Engineer: The target is a LytR/AlgR family response regulator transcription factor from Hymenobacter.

Target sequence: MRVMPADILYIEGLKDYVKVRLPSQLRPLRAPISLRSMEGKLPAGKFMRIHRSYIVGLDHVAAVGRCKCAPKPRP

Starting nanobody, numbered sequentially like the target: QVQLQESGGGLVQPGGSLRLSCAASGFTSSFKYERWYRQAPGEEREFVAFIFDLFGITNYADSVKGRFTISRDNGKNTLYLQMNSLKPEDTAVYFCVATYDYDDYSWGQGTQVTVSS

Folding the sequences together gives this model.
């Protein structure tokens, strides 16, 4: 599966795997990797760990800081 | 069982605006995120917009960027699609889709939007 980082909306961490959410796909992609390990594989400056269970793609977060569960991203 | 019901469709002239709503009933408090799709006659369903409001995440198909806005009402469990600068190619049946825990999802029944002079 070829997934461009710019297409990733967010990644949800579960006990044994992560779910990778893409815009047009109703079902997420699943990978047998921890959220911590996934965080280390993502392009620098494009993603932010905003919750113990979520990494968001910064290109898809509203500029006015609509995320209510984590500190606002810094430029 | 979650039931989704769209409303707000209709006939509008090019350049006009419509606001679609999608009301959910049943086990709606477990929604994580929602989408709009559309389908013109004889075509496949096409992604339009995505929202995960908790984290402020939105995404739009290129064909609607800058013209359409997806949102949710506070506490009413209602999904919203504001459609501005409508074009004839926006003519389609519009469906809302909600996703729950365990990646189950439900489609709405659809509402017709027709853009014609």
């Amino acid at each position: 599966m070829r997934v461009m980082p710019a297409d990733i909306l967010y990644i949800e961490g579960l006990k044994d795997y992560v779910k990778v959410r893409l815009p047009s796909q109703l079902r997420p992609l699943r990978a047998p990797i921890s959220l911590r390990s996934m965080e280390g594989k993502l392009p620098a400056g494009k993603f932010m760990r905003i919750h113990r269970s979520y990494i968001v793609g910064l290109d898809h977060v509203a500029a006015v800081g609509r995320c209510k569960c984590a500190p606002k991203p810094r430029p | 069982q979650v039931q989704l019901q769209e409303s707000g469709g209709g006939l509008v002239q090019p350049g006009g605006s419509l606001r679609l709503s999608c009301a959910a009933s049943g086990f709606t408090s477990s929604f994580k995120y929602e989408r709009w799709y559309r389908q013109a006659p004889g075509e496949e369903r096409e992604f339009v917009a995505f929202i995960f409001d908790l984290f402020g995440i939105t995404n739009y198909a290129d064909s609607v960027k800058g013209r359409f806005t997806i949102s949710r009402d506070n506490g009413k469990n209602t999904l919203y699609l504001q459609m501005n600068s409508l074009k004839p190619e926006d003519t389609a049946v519009y469906f809302c889709v909600a996703t729950y825990d365990y990646d189950d999802y439900s489609w709405g029944q659809g509402t017709q939007v027709t853009v014609s002079s």

Analyst: All structures and effects on binding here are computed predictions, not laboratory measurements.

Engineer: The binder's CDR2 residue Phe52 rests against target Tyr10 and Tyr54, and Gly56 hydrogen-bonds backbone to backbone with target Ala62. Should p.Phe52Glu/p.Gly56Asp bind worse than the starting design?

Analyst: Yes, it is predicted to be worse, with no reliable pose. Charge may suit that aromatic surface poorly, or a side chain at 56 may crowd the backbone pairing.

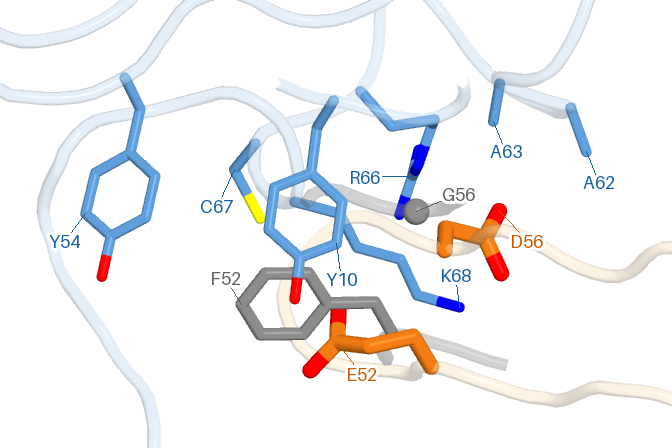
p.Phe52Glu/p.Gly56Asp near target Tyr10, Tyr54 and Ala62, with old side chains gray, new ones orange and target residues blue. Here and below, any dashes link polar atoms that lie close in one sampled model; the discussion ignores those that don't recur across predictions.

Engineer: Binder Leu54 hydrogen-bonds backbone to backbone with target Lys68, and Phe55 lies against target Ile50, Tyr54, Val56 and Cys67. Would p.Leu54Val/p.Phe55Ile make a poorer binder?

Analyst: No, it is predicted to be about as good. Val54 makes no lasting contact, while Ile55 meets target Tyr10, Ile50 and Tyr54, apparently keeping that hydrophobic patch covered.

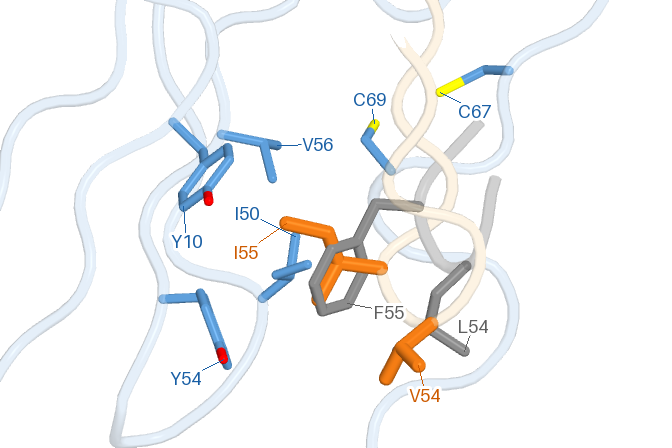
p.Leu54Val/p.Phe55Ile with target Tyr10, Ile50 and Tyr54.

Engineer: Beside Phe55 on that patch, binder Ile57 contacts target Tyr10, Val56 and His60. How would p.Phe55Met/p.Ile57Asn change the interaction?

Analyst: It is expected to weaken it, and no dependable pose emerges. Polar asparagine may be a poor substitute for isoleucine's hydrophobic packing, though methionine could also contribute.

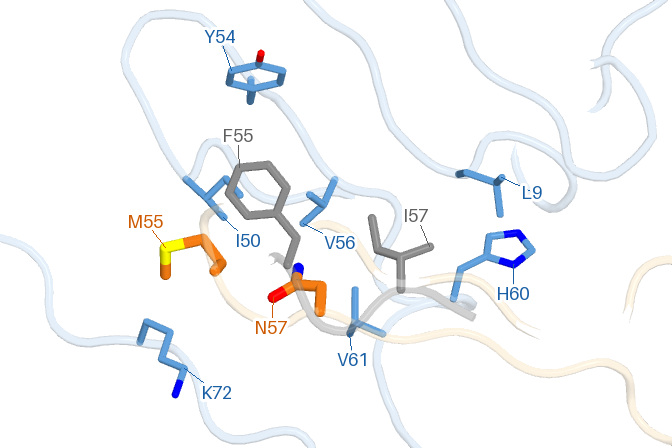
p.Phe55Met/p.Ile57Asn with target Ile50, Tyr54, Val56 and His60.

Engineer: Can p.Phe55Leu alone, replacing the ring against target Ile50, Tyr54, Val56 and Cys67, out-bind the starting design?

Analyst: No, it ties in the prediction. Leu55 sits against target Tyr10, Tyr54 and Val56, suggesting that a branched hydrophobic side chain can stand in for the ring.

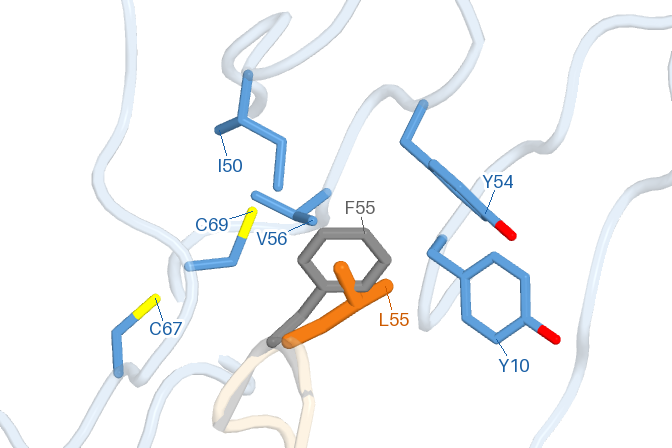
p.Phe55Leu with target Tyr10, Tyr54 and Val56.

Engineer: Binder Phe50, in CDR2, leans on target Leu9. Should p.Phe50Asp bind worse?

Analyst: Yes, it is modelled as worse, without a trustworthy pose. Burying a carboxylate beside leucine probably costs hydration and returns little.

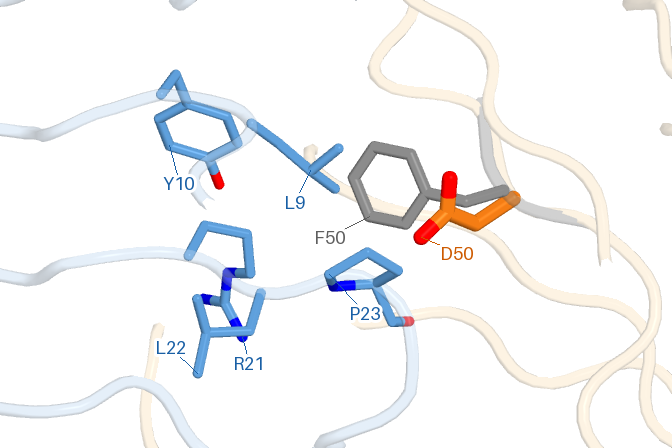
p.Phe50Asp laid onto the earlier design's pose, near target Leu9 and Arg21.

Engineer: In CDR1, binder Tyr33 contacts target Tyr10 and Arg21, hydrogen-bonding to the arginine. Would p.Tyr33His make a poorer binder?

Analyst: No, a far better one by prediction, and it becomes the best design so far. His33 stays against both residues and now hydrogen-bonds to both. Its smaller ring, with nitrogens able to donate and accept, probably fits their polar groups better. Binder Phe52 also loses contact with target Tyr54.

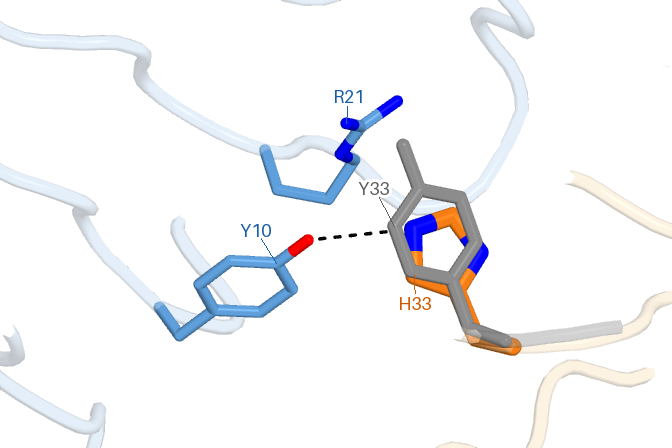
p.Tyr33His with target Tyr10 and Arg21.

Engineer: With His33 carried forward, binder Phe52 contacts just target Tyr10. How would p.Phe52Leu change the interaction?

Analyst: By prediction, it likely wouldn't. Leu52 keeps that contact, so hydrophobic bulk seems sufficient there.

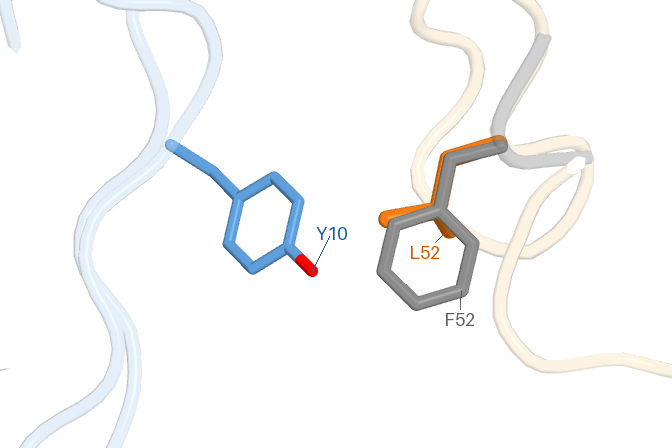
p.Phe52Leu with target Tyr10.

Engineer: Can p.Phe52Asn/p.Asp101Tyr out-bind the best design so far? It replaces that same ring beside target Tyr10, plus a CDR3 aspartate with no stable contact.

Analyst: No, the prediction is a tie. Asn52 only grazes Tyr10, Tyr101 finds no partner, and binder His33 loses its hydrogen bond to target Arg21. Binder Phe55 now reaches Tyr10, which may compensate.

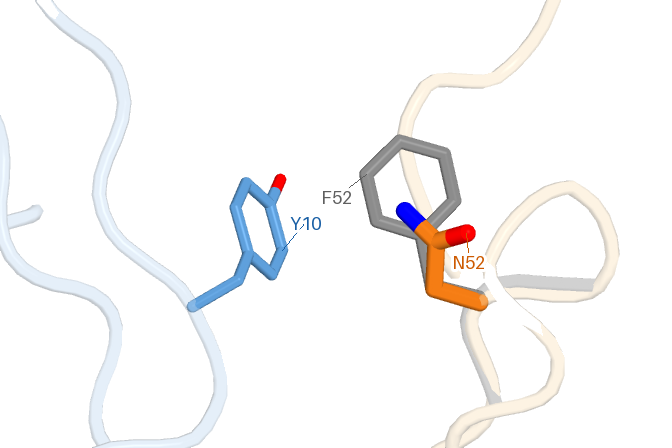
The p.Phe52Asn change with target Tyr10.

Engineer: Binder Leu54 now just brushes target Lys68 and Cys69, and CDR3's Tyr102 has no lasting contact. Should p.Leu54Lys/p.Tyr102Asp bind worse?

Analyst: No, it is predicted to bind better, and both changes join His33 in the best design so far. Lys54 only skims target Lys68, and Asp102 has no regular partner. The contacts don't explain the gain, and neither change can be credited alone.

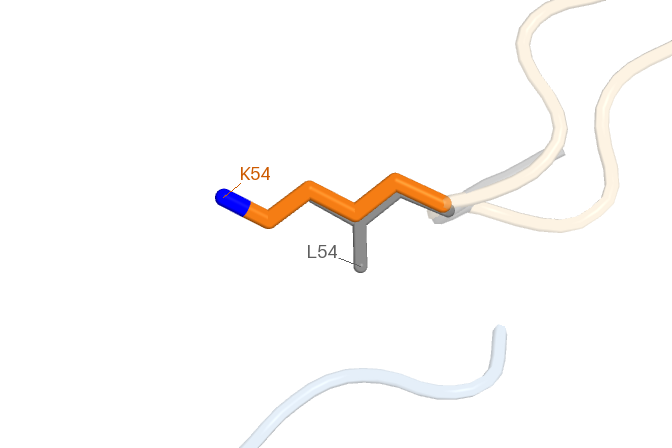
p.Leu54Lys, with no target residue close enough to draw.

Engineer: Suppose this design carries p.Phe52Asn, where the ring still meets target Tyr10. Would it be a poorer binder?

Analyst: Yes, far poorer in the prediction. Asn52 hardly reaches Tyr10, and binder Lys32 loses its salt bridge to target Glu12. Asparagine was tolerated alongside Tyr101 before positions 54 and 102 changed, so its cost seems to depend on the surrounding sequence.

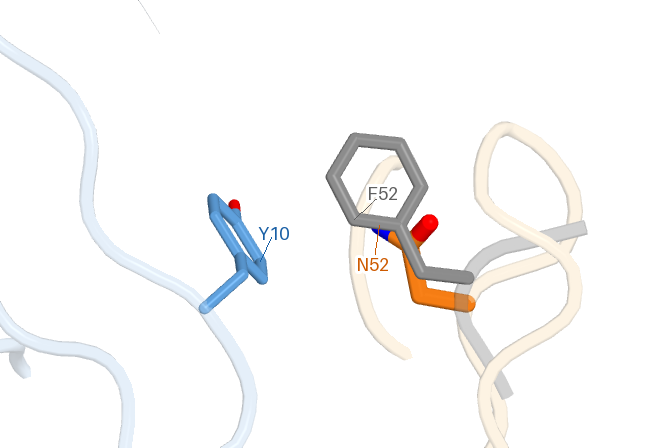
p.Phe52Asn with target Tyr10.

Engineer: In CDR1, binder Lys32 pairs with target Glu12 but sits near the similarly charged target Lys19 and Arg21. How would p.Lys32Tyr change the interaction?

Analyst: It is predicted to weaken it. Tyr32 makes no persistent contact, and binder His33 loses its hydrogen bond to Arg21. The salt bridge seems worth more than relief from the nearby positive charges.

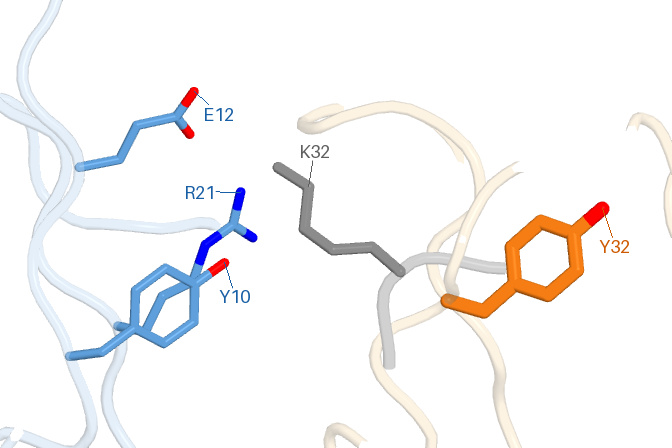
p.Lys32Tyr with target Tyr10, Glu12 and Arg21.

Engineer: Binder Phe52 covers target Tyr10, while Ile57 spans target Leu9, Tyr10, Val56 and His60. Can p.Phe52Asn/p.Ile57Val out-bind the best design so far?

Analyst: No, it is predicted to fall far short. Asn52 does touch and hydrogen-bond to Tyr10, but the shorter Val57 retains only Leu9. Lost hydrophobic coverage may matter, though Asn52 alone already brings a large drop here, leaving valine's share unclear.

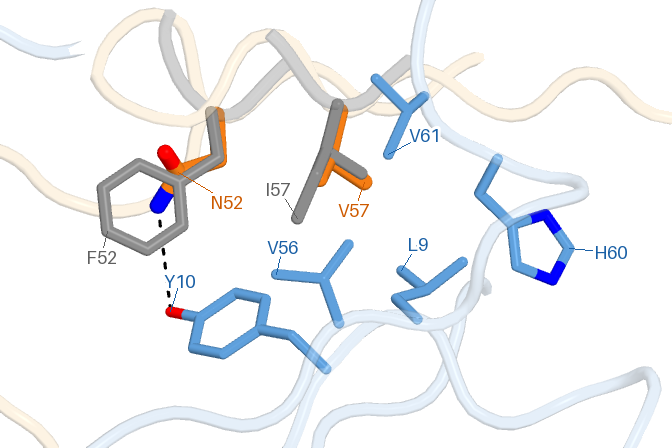
p.Phe52Asn/p.Ile57Val with target Leu9, Tyr10, Val56 and His60.

Engineer: Should p.Phe52Asn/p.Lys54Arg bind worse? The binder's ring meets target Tyr10, and its lysine skims target Lys68.

Analyst: Yes, far worse by prediction. Asn52 grazes Tyr10, Arg54 brushes target Tyr54 and Cys69, and binder Lys32 loses its bridge to target Glu12. Binder Asp102 gains one to target Lys19, but neither that nor the arginine appears to offset Asn52.

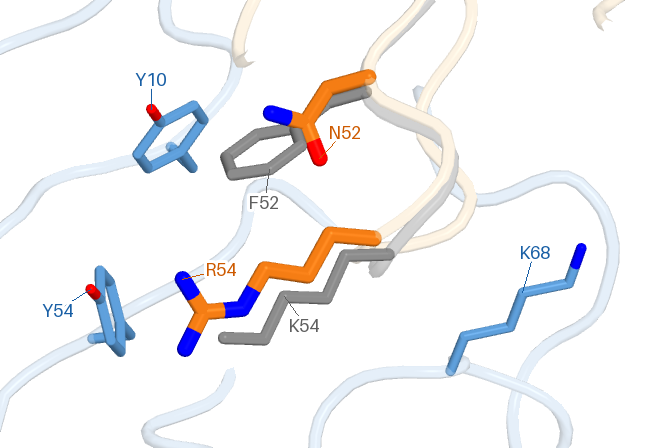
p.Phe52Asn/p.Lys54Arg with target Tyr10, Tyr54 and Lys68.

Engineer: Binder Arg35, in CDR1, sits near target Arg21, hydrogen-bonds to the backbone of target Leu22, Pro23 and Gln25, and contacts Leu26. Would p.Arg35Pro make a poorer binder?

Analyst: Yes, a far poorer one is expected. Pro35 keeps only a faint touch on Leu26, and binder His33 loses target Tyr10. Proline cannot donate hydrogen bonds to that loop and may also distort the binder's own backbone.

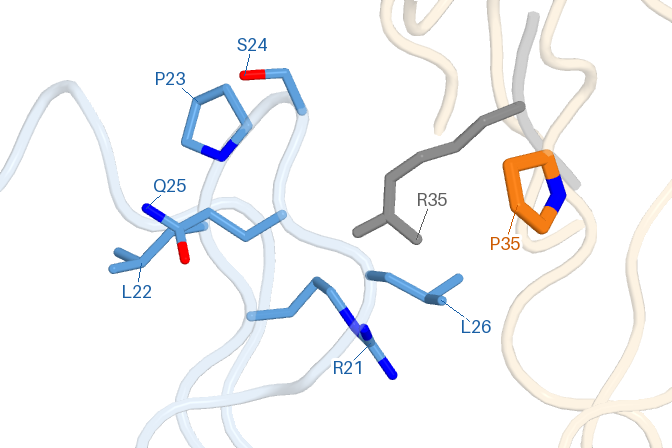
p.Arg35Pro with target Leu22, Pro23, Gln25 and Leu26.

Engineer: Binder Phe50 now lies against target Leu9 and Arg21, and Ile57 against target Leu9, Tyr10, Val56 and His60. How would p.Phe50Tyr/p.Ile57Val change the interaction?

Analyst: It is predicted to weaken it greatly. Both new residues keep only Leu9, and binder Lys32 loses target Glu12. The added hydroxyl may fit poorly, or valine may be too short; this design cannot separate the two.

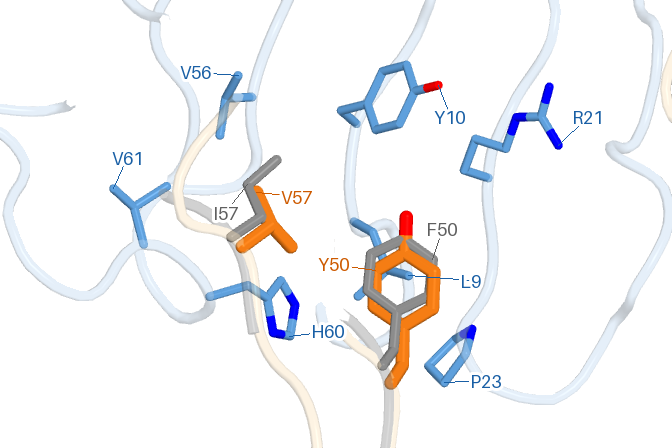
p.Phe50Tyr/p.Ile57Val with target Leu9, Tyr10, Arg21 and Val56.

Engineer: Can p.Phe50Leu/p.Tyr105Phe out-bind the best design so far? Binder Phe50 meets target Leu9 and Arg21, and CDR3's Tyr105 meets target Leu26 and Arg27.

Analyst: No, it is modelled as falling far short. Phe105 keeps both neighbors, while Leu50 holds Leu9 but trades Arg21 for target Pro23. Binder Lys32 again loses target Glu12. Phenylalanine's shape may matter at 50, though the missing hydroxyl at 105 could contribute.

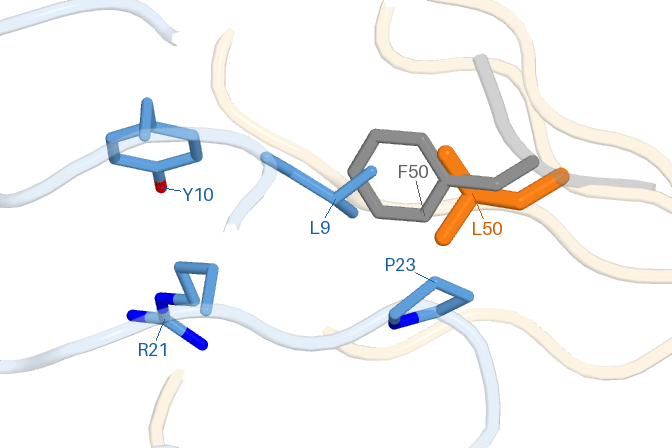
The p.Phe50Leu change with target Leu9, Arg21 and Pro23.

Engineer: Binder Asn59, in CDR2, touches target Leu9 and Pro23 and hydrogen-bonds to His60. CDR3's Asp103 forms salt bridges with target Lys19 and Arg21, touches Pro28 and makes a backbone hydrogen bond with Arg27. Should p.Asn59Asp/p.Asp103Asn bind worse?

Analyst: Yes, far worse in the prediction. Asp59 preserves the contacts, but Asn103 merely brushes Arg27. Binder Asp102 takes over the salt bridges, while His33 loses its hydrogen bond to Arg21. The acid may need to sit at 103, or a charge beside Leu9 may be costly.

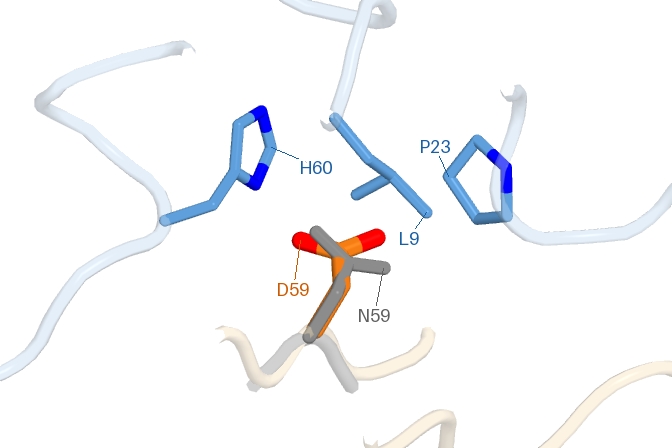
The p.Asn59Asp change with target Leu9, Pro23 and His60.

Engineer: Which design is best overall?

Analyst: It is p.Tyr33His/p.Leu54Lys/p.Tyr102Asp, predicted to bind far better than the start, with a confidently modelled interface.

Its sequence: QVQLQESGGGLVQPGGSLRLSCAASGFTSSFKHERWYRQAPGEEREFVAFIFDKFGITNYADSVKGRFTISRDNGKNTLYLQMNSLKPEDTAVYFCVATYDDDDYSWGQGTQVTVSS

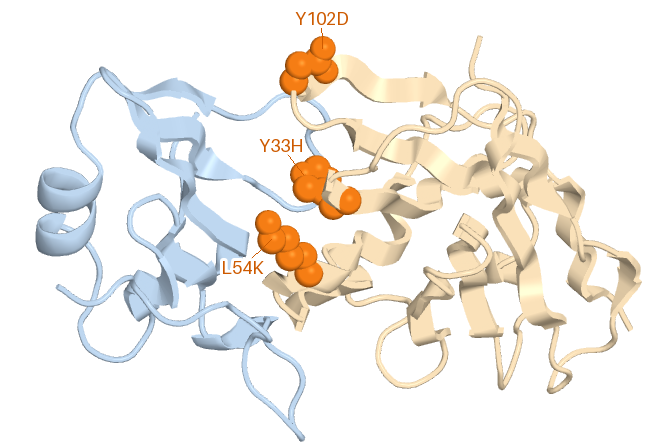
The final complex, with the target pale blue, the binder pale orange and the changed side chains as orange spheres.

Engineer: What does this target want from a binder?

Analyst: The predictions favor histidine at binder position 33, hydrogen-bonding to target Tyr10 and Arg21, flanked by Lys32 for target Glu12 and Arg35 for the target's loop backbone. Binder Tyr37, Phe47, Tyr105 and Trp107 also line that loop, between target Pro23 and Arg27.

In CDR2, they favor hydrophobic cover for target Leu9, Tyr10, Ile50, Tyr54 and Val56: phenylalanine at binder 50, isoleucine at 57, and phenylalanine or leucine at 52 and 55. Binder Gly56 and Thr58 pair with the target's backbone, while Asp103 answers target Lys19 and Arg21. Lys54 and Asp102 are favored together, for unclear reasons.

They disfavor aspartate at binder 50, tyrosine at 32, proline at 35 and, in the final background, asparagine at 52. Shortening Ile57 or neutralizing Asp103 also looks risky, although each appears only alongside another change.